# Tuning a minibinder against yeast Bromodomain-containing factor 1

The target is a bromodomain, a fold that recognizes acetylated lysine, from Bromodomain-containing factor 1 of Saccharomycetales yeasts.

Target sequence: AMGAPKPPQEPDMNNLPENPIPQHQAKFVLNTIKAVKRNREAVPFLHPVDTVKLNVPFYYNYIPRPMDLSTIERKINLKAYEDVSQVVDDFNLMVKNCKKFNGEAAGISKMATNIQAQFEKLMVKVPPKELPAGTNVA

Starting binder, 71 residues: MEGLSEEEEEEEEEELREARRRFLFYVIRQMIEAAIEEVREEGNEEAARDAVEWLREEREMFRRDDGIPFD

This is the structural model for those sequences.
Amino acid sequence: AMGAPKPPQEPDMNNLPENPIPQHQAKFVLNTIKAVKRNREAVPFLHPVDTVKLNVPFYYNYIPRPMDLSTIERKINLKAYEDVSQVVDDFNLMVKNCKKFNGEAAGISKMATNIQAQFEKLMVKVPPKELPAGTNVA
Amino acid sequence: MEGLSEEEEEEEEEELREARRRFLFYVIRQMIEAAIEEVREEGNEEAARDAVEWLREEREMFRRDDGIPFD
């Protein structure tokens, strides 16, 4: 079967932001991703979809920008995000990709919805970019 | 996808359905492997019982997915 090529791994190391998420926010979102990874329902989302192993060569025709929890974690660690909203966007993309490929009613799409709800609940407590003690960033 | 004949659209939909079935089997395999690893790490009968019950609940969740035959 014919399929679009696998997109490049993220992040693009030649295009990292000059002003990444401050360390206190980065630590928070990293811990949030790690907490989601411990959820049994996160198991299908721990690693990128392996299109060769699954024998789904046309996956990237439907899903031009794949996303998974390991990639989000790597992007946090490599300082590829410049705002916590971008972490949220990638998480939502992961869920949207799952629903697009598998269908909204599929069991795996329910699992995606469940971990999304967990993620959203945890993110309510994300600290602001500027700390209340009057901290100025360099 | 624009300009596809009716026959070509039906073939693509069948390929997608088959791919979704392979995705389902892959997900089930991942869940089984995770359950086995959890039992191995915890090394007790309660962990084994919990893992079996988790797999049973997940199988019920997938039972109605597009008439998959192994439900």
């Amino acid at each position: 079967a014919m399929g679009a090529p696998k997109p490049p791994q993220e992040p693009d190391m030649n295009n990292l932001p000059e002003n990444p998420i401050p360390q206190h926010q980065a630590k928070f979102v990293l811990n949030t991703i790690k907490a989601v990874k411990r959820n049994r329902e996160a198991v299908p989302f721990l690693h990128p979809v392996d299109t060769v192993k699954l024998n789904v060569p046309f996956y990237y025709n439907y899903i031009p920008r794949p996303m998974d929890l390991s990639t989000i974690e790597r992007k946090i660690n490599l300082k590829a995000y410049e705002d916590v909203s971008q972490v949220v966007d990638d998480f939502n993309l992961m869920v949207k990709n799952c629903k697009k490929f598998n269908g909204e009613a599929a069991g795996i799409s329910k699992m995606a919805t469940n971990i999304q709800a967990q993620f959203e609940k945890l993110m309510v407590k994300v600290p602001p970019k500027e700390l209340p003690a009057g901290t100025n960033v360099a | 996808m624009e300009g596809l004949s009716e026959e070509e659209e039906e073939e693509e939909e069948e390929e997608l359905r088959e791919a979704r079935r392979r995705f389902l089997f892959y997900v089930i395999r991942q869940m089984i492997e995770a359950a086995i690893e959890e039992v191995r790490e915890e090394g007790n009968e309660e962990a084994a019982r919990d893992a079996v019950e988790w797999l049973r609940e997940e199988r019920e969740m997938f039972r109605r997915d597009d008439g998959i035959p192994f439900d």

The site spans helices and loops. It includes nonpolar target residues such as V43, P44, L54, F58, F101, I108 and M111, along with charged R40, E41 and K110. The binder meets it with two helices.

Nothing here is assayed: all structures and effects on binding come from a model. Each trial is compared with the baseline, the best design up to that point.

## Trial 1

Introducing E7->G, F23->T, Q30->E and M31->L lowers predicted affinity. Binder F23 rests against target V49, L54, Y59 and F101, while binder Q30 and M31 only graze the target and E7 has no lasting contact. Threonine covers less surface than phenylalanine, but the variant has no reliable placement, so the cause is open.

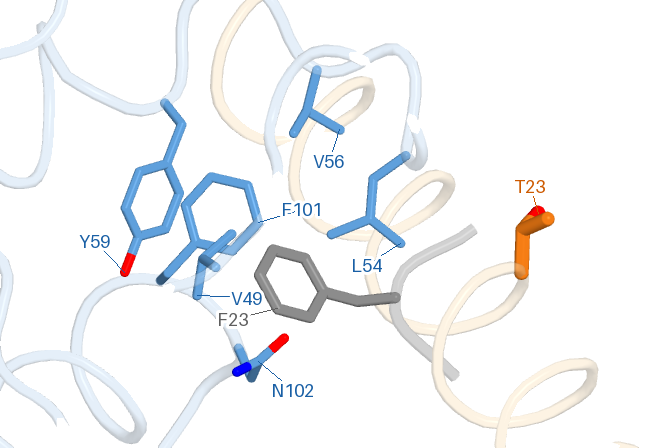
F23->T, overlaid on the baseline pose near target V49, L54, Y59 and F101, with the old side chain gray, the new one orange and target residues blue. Only one of the repeated predictions is pictured each time, with dashes for its possible hydrogen bonds; a bond that most other predictions lack is treated as absent in the text.

## Trial 2

With E6->P, R17->E, F23->N and D65->V, binding is expected to go down. Asparagine puts a polar amide in a largely greasy pocket, and valine cannot make the side-chain hydrogen bond that aspartate offers the backbone of target G107. Either could matter, though the docking is too uncertain to tell.

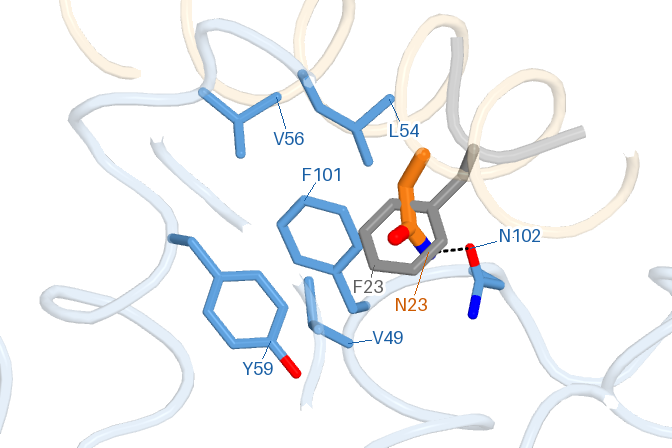
F23->N beside target V49, L54, Y59 and F101.

## Trial 3

Grafting on M1->D, M31->F, E38->D and D65->L loosens the modelled grip. Binder E38 forms a salt bridge with target R40, which a shorter aspartate may struggle to reach. Leucine also removes the polar group beside target A106 and G107. No dependable complex emerges to test these ideas.

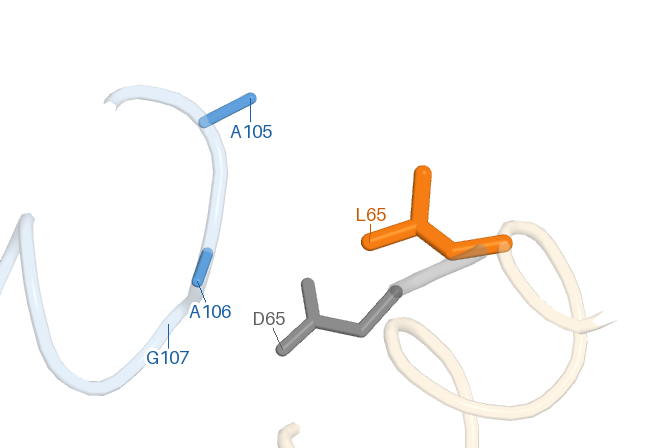
D65->L beside target A105, A106 and G107.

## Trial 4

Given E15->G, L16->Q, A19->V and F23->L, the binder is predicted to bind worse. All four positions lie on the first helix, together covering target F58, F101 and their neighbors. Glycine removes a side chain, glutamine adds polarity, and valine may crowd the spot where alanine fits. The model cannot settle on an arrangement.

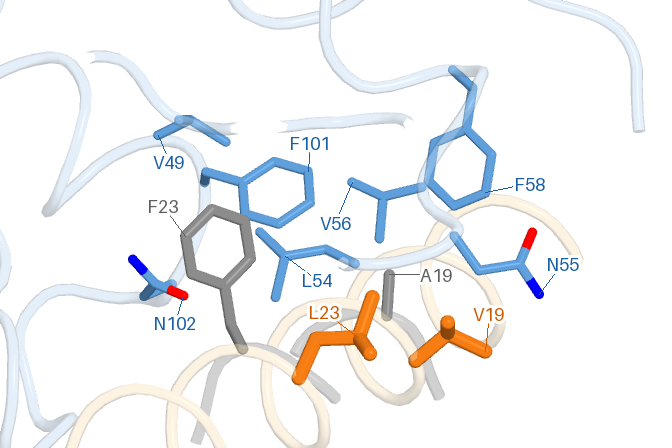
F23->L and A19->V, overlaid on the baseline pose near target L54, V56, F58 and F101.

## Trial 5

Taken together, L16->I, R22->Y, Y26->V and E58->Q appear to disfavor binding in the model. Binder R22 hydrogen-bonds to the backbone of target L54 and N55, and binder Y26 lies against that leucine. Losing these contacts may outweigh any relief from removing a negative charge near target E41, although the variant's position is unresolved.

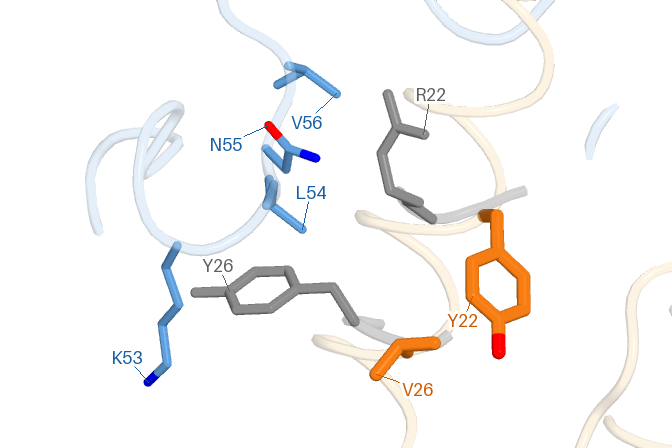
R22->Y and Y26->V, overlaid on the baseline pose near target K53, L54 and N55.

## Trial 6

Introducing L16->V, R22->S, F23->Y and E38->D decreases computed affinity. Three replacements shorten side chains that reach target F101, the L54 and N55 backbone, and R40. The tyrosine adds a hydroxyl in mostly nonpolar surroundings. Without a trustworthy structure, none can be singled out.

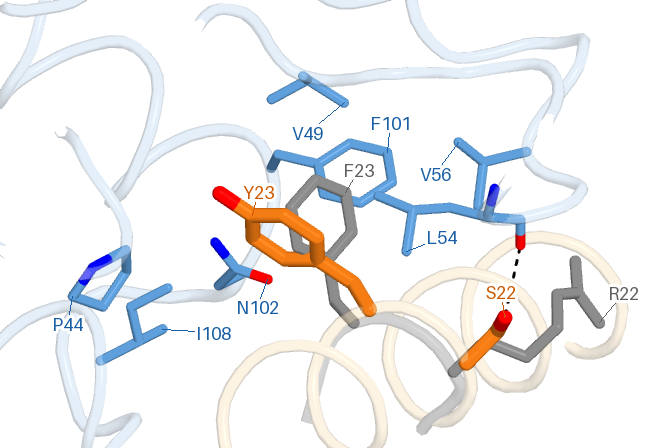
F23->Y and R22->S near target V49, L54, V56 and F101.

## Trial 7

If E15->V, A19->S, R20->E and D65->Y are applied, predicted binding drops. Binder R20 hydrogen-bonds to the backbone of target F101, and glutamate cannot stand in for arginine as a donor. Serine also brings polarity to target V56 and F58. These are only plausible costs, since the binder's placement is unclear.

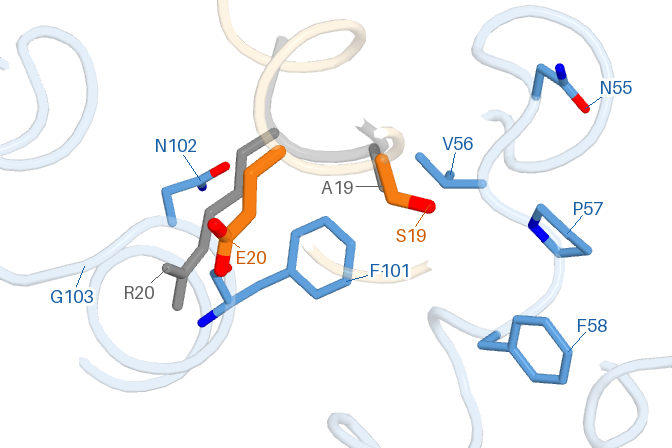
A19->S and R20->E near target V56, F58, F101 and N102.

## Trial 8

Grafting E58->K onto the baseline greatly improves its predicted grip. The old glutamate, on the second helix, sits close to target E41, negative against negative. Lysine forms a salt bridge there, so the likely explanation is repulsion turned into attraction.

The surrounding contacts shift too. Binder D50 pairs with target R40, and binder W54 hydrogen-bonds to target E41. Binder D65 leaves target A106 and G107 for a salt bridge with K110, while binder A34 eases away from target V43. This variant becomes the baseline.

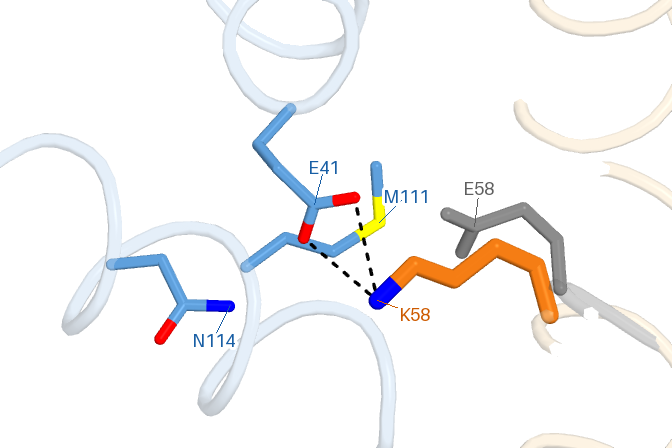
E58->K beside target E41, M111 and N114.

## Trial 9

Given E12->D, F23->Y, Y26->R and M31->D, the binder is expected to bind much worse. Binder M31 now lies against target V43 and M111, an awkward home for a charged aspartate. Arginine replaces a ring resting on target K53 and L54, and could repel that lysine. The model gives no firm complex to confirm either.

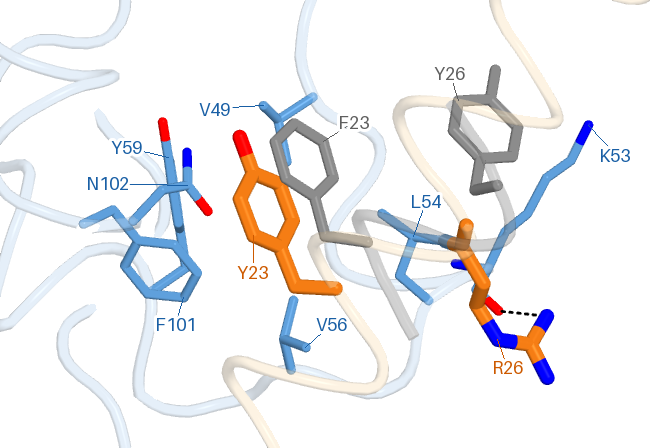
F23->Y and Y26->R near target V49, K53, L54 and F101.

## Trial 10

As a set, R20->H, V27->M, E38->W and D66->L strongly disfavor computed binding. Histidine trades a hydrogen bond to the target F101 backbone for one to N102, and methionine touches target I108 as well as P44. Tryptophan leans on target R40 but forfeits the salt bridge. Leucine gives up D66's contact with target A106 and its hydrogen bond to the G107 backbone.

Elsewhere, binder L16, A19 and F23 lose touch with target F101, F58 and L54, respectively. New packing around target V43, P44 and M111 apparently fails to compensate.

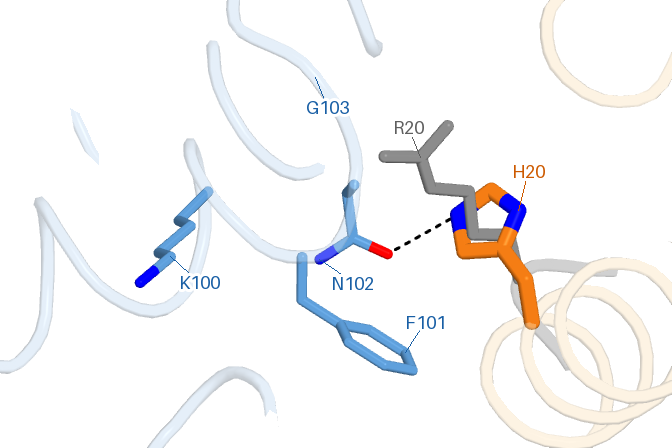
R20->H beside target K100, F101 and N102.

## Trial 11

Introducing A35->R alone sharply decreases predicted affinity. Binder A35, on the first helix, has no persistent target contact, and the arginine variant cannot be placed with confidence. The contacts do not explain this result.

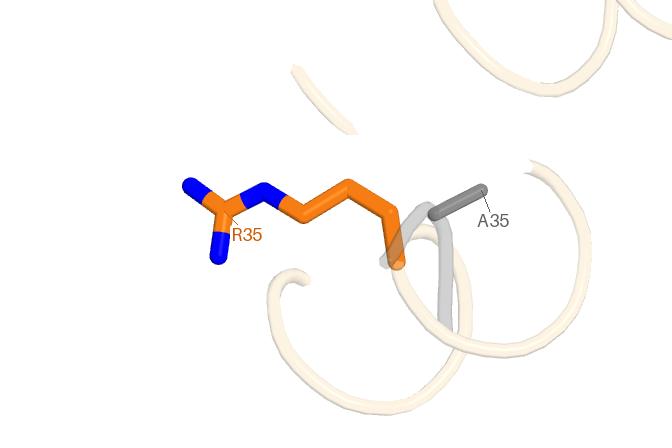
A35->R, overlaid on the baseline pose, with no target residue close enough to be drawn.

## Trial 12

With F23->Y, A34->D, E38->V and D65->P, modelled binding falls steeply. Valine and proline remove the acids that pair with target R40 and K110, and proline may distort the second helix. Aspartate adds charge near target V43, and tyrosine adds a hydroxyl to the pocket. The docking is unreliable, so blame cannot be divided.

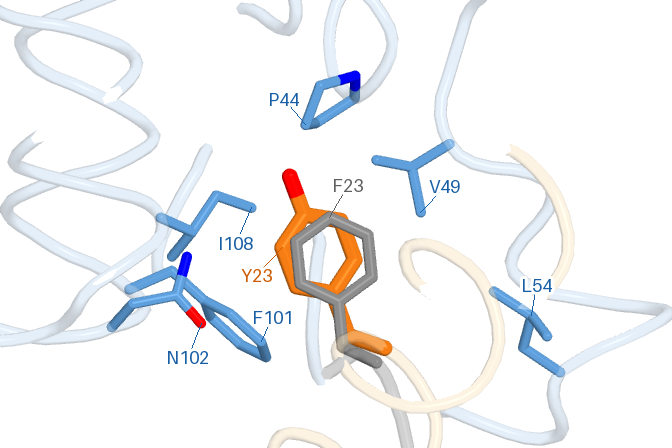
F23->Y among target V49, L54, N102 and I108.

## Trial 13

Grafting on M1->L, A35->R, E42->A and D65->N tightens the predicted grip. Asparagine exchanges the salt bridge with target K110 for a hydrogen bond to the backbone of target A105. Arginine lies against target R40 despite their like charges. Binder positions 1 and 42 stay off the target, and binder W54 loses its hydrogen bond to target E41.

Since A35->R fares badly alone, its effect seems to depend on the accompanying replacements, but none can take individual credit. All four enter the baseline.

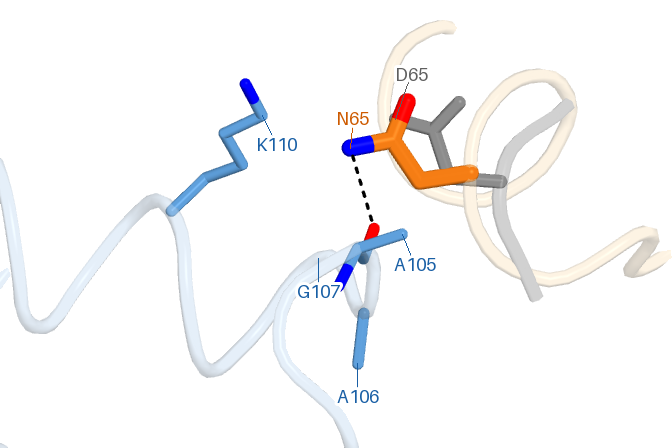
D65->N beside target A105, A106, G107 and K110.

## Trial 14

Given E15->L, R22->Q, Q30->H and R35->F, the binder is predicted to bind far worse. Glutamine may be too short to keep R22's hydrogen bonds to the target L54 and N55 backbone. The other replacements alter side chains facing target F58, V43 and R40. No convincing complex shows which matters.

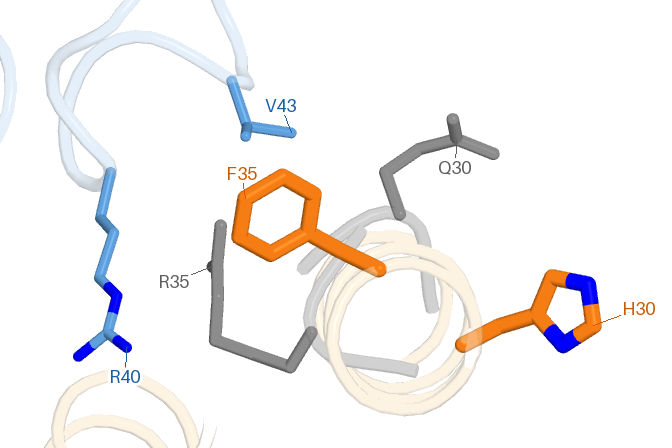
R35->F and Q30->H, overlaid on the baseline pose near target R40 and V43.

## Trial 15

Together, L16->A, R22->Q, Q30->M and E38->T heavily disfavor binding in the model. Alanine removes most of a side chain nestled against target Y62 and F101. Threonine cannot form a salt bridge with target R40, and binder R22 is again shortened. The losses may add up, though the variant's orientation is uncertain.

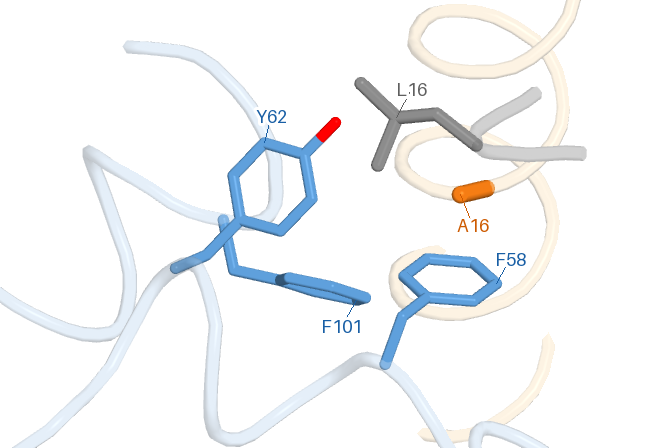
L16->A, overlaid on the baseline pose near target F58, Y62 and F101.

## Trial 16

Introducing E7->G, F23->T, M31->L and F70->L increases predicted affinity. Threonine only brushes target L54, F101 and N102, whereas phenylalanine fills the space among V49, L54, F101 and I108. Leucine 31 keeps methionine's contacts with target V43 and M111, and binder positions 7 and 70 stay off the interface.

Binder V27, A34 and N65 gain contact with target I108, V43 and G107, respectively, while binder R20 loses its packing against target F101. A smaller residue at 23 may let the helices settle differently. Three of these replacements also appear in trial 1, which has Q30->E, lacks F70->L and uses an earlier baseline, so context evidently matters. All four are kept.

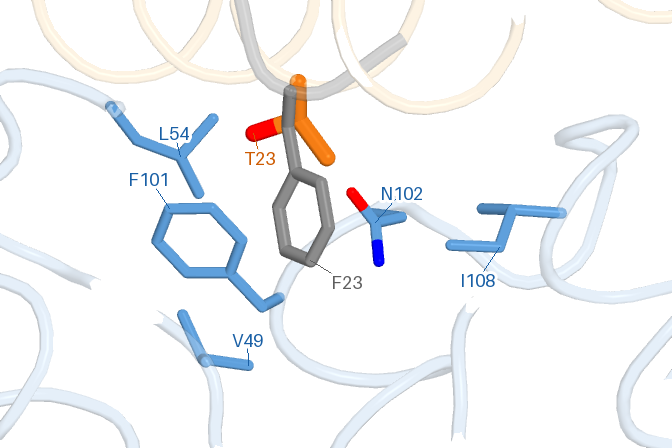
F23->T among target V49, L54, F101, N102 and I108.

## What this target wants from a binder

The best design comes from trial 16. It is predicted to bind far better than the start, with a confidently modelled interface.

Final sequence: LEGLSEGEEEEEEEELREARRRTLFYVIRQLIEARIEEVREAGNEEAARDAVEWLREKREMFRRNDGIPLD

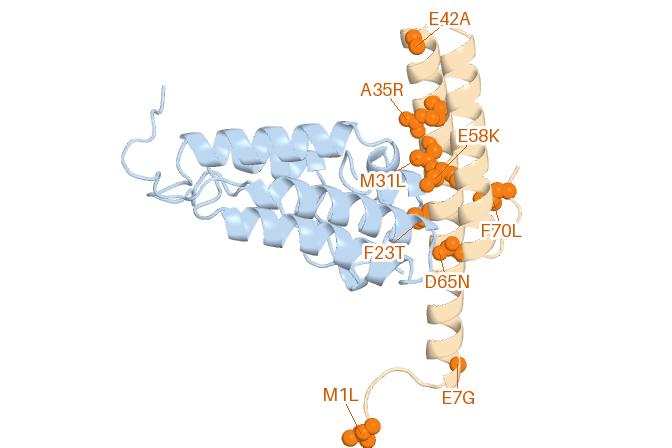
The final complex, with the target pale blue, the binder pale orange and side chains that differ from the start as orange spheres.

The predictions most clearly favor lysine at binder position 58, opposite target E41, the only gain traced to a single replacement. They also favor acids at binder 38 and 50 to pair with target R40, against which binder W54 rests.

The remaining preferences are inferred from grouped replacements and final contacts. The model favors arginines at binder 20 and 22, bonding to the target backbone at K100/F101 and L54/N55. Binder N65 and D66 supply polar partners for the backbone of target A105 and G107.

For packing, the favored design has leucine at 16 against target Y62 and F101, a small alanine at 19 against V56 and F58, and tyrosine at 26 over K53 and L54. Nonpolar binder residues at 27, 31, 34 and 61 cover target V43, P44, I108 and M111. Position 23 need not be aromatic in the final setting.

The predictions argue against an acid facing target E41, and more tentatively against replacing binder R20, R22 or E38 or putting charge against target V43 and M111. Binder R35 and T23 appear in both gains and losses, so neither should be assumed to transfer to another design.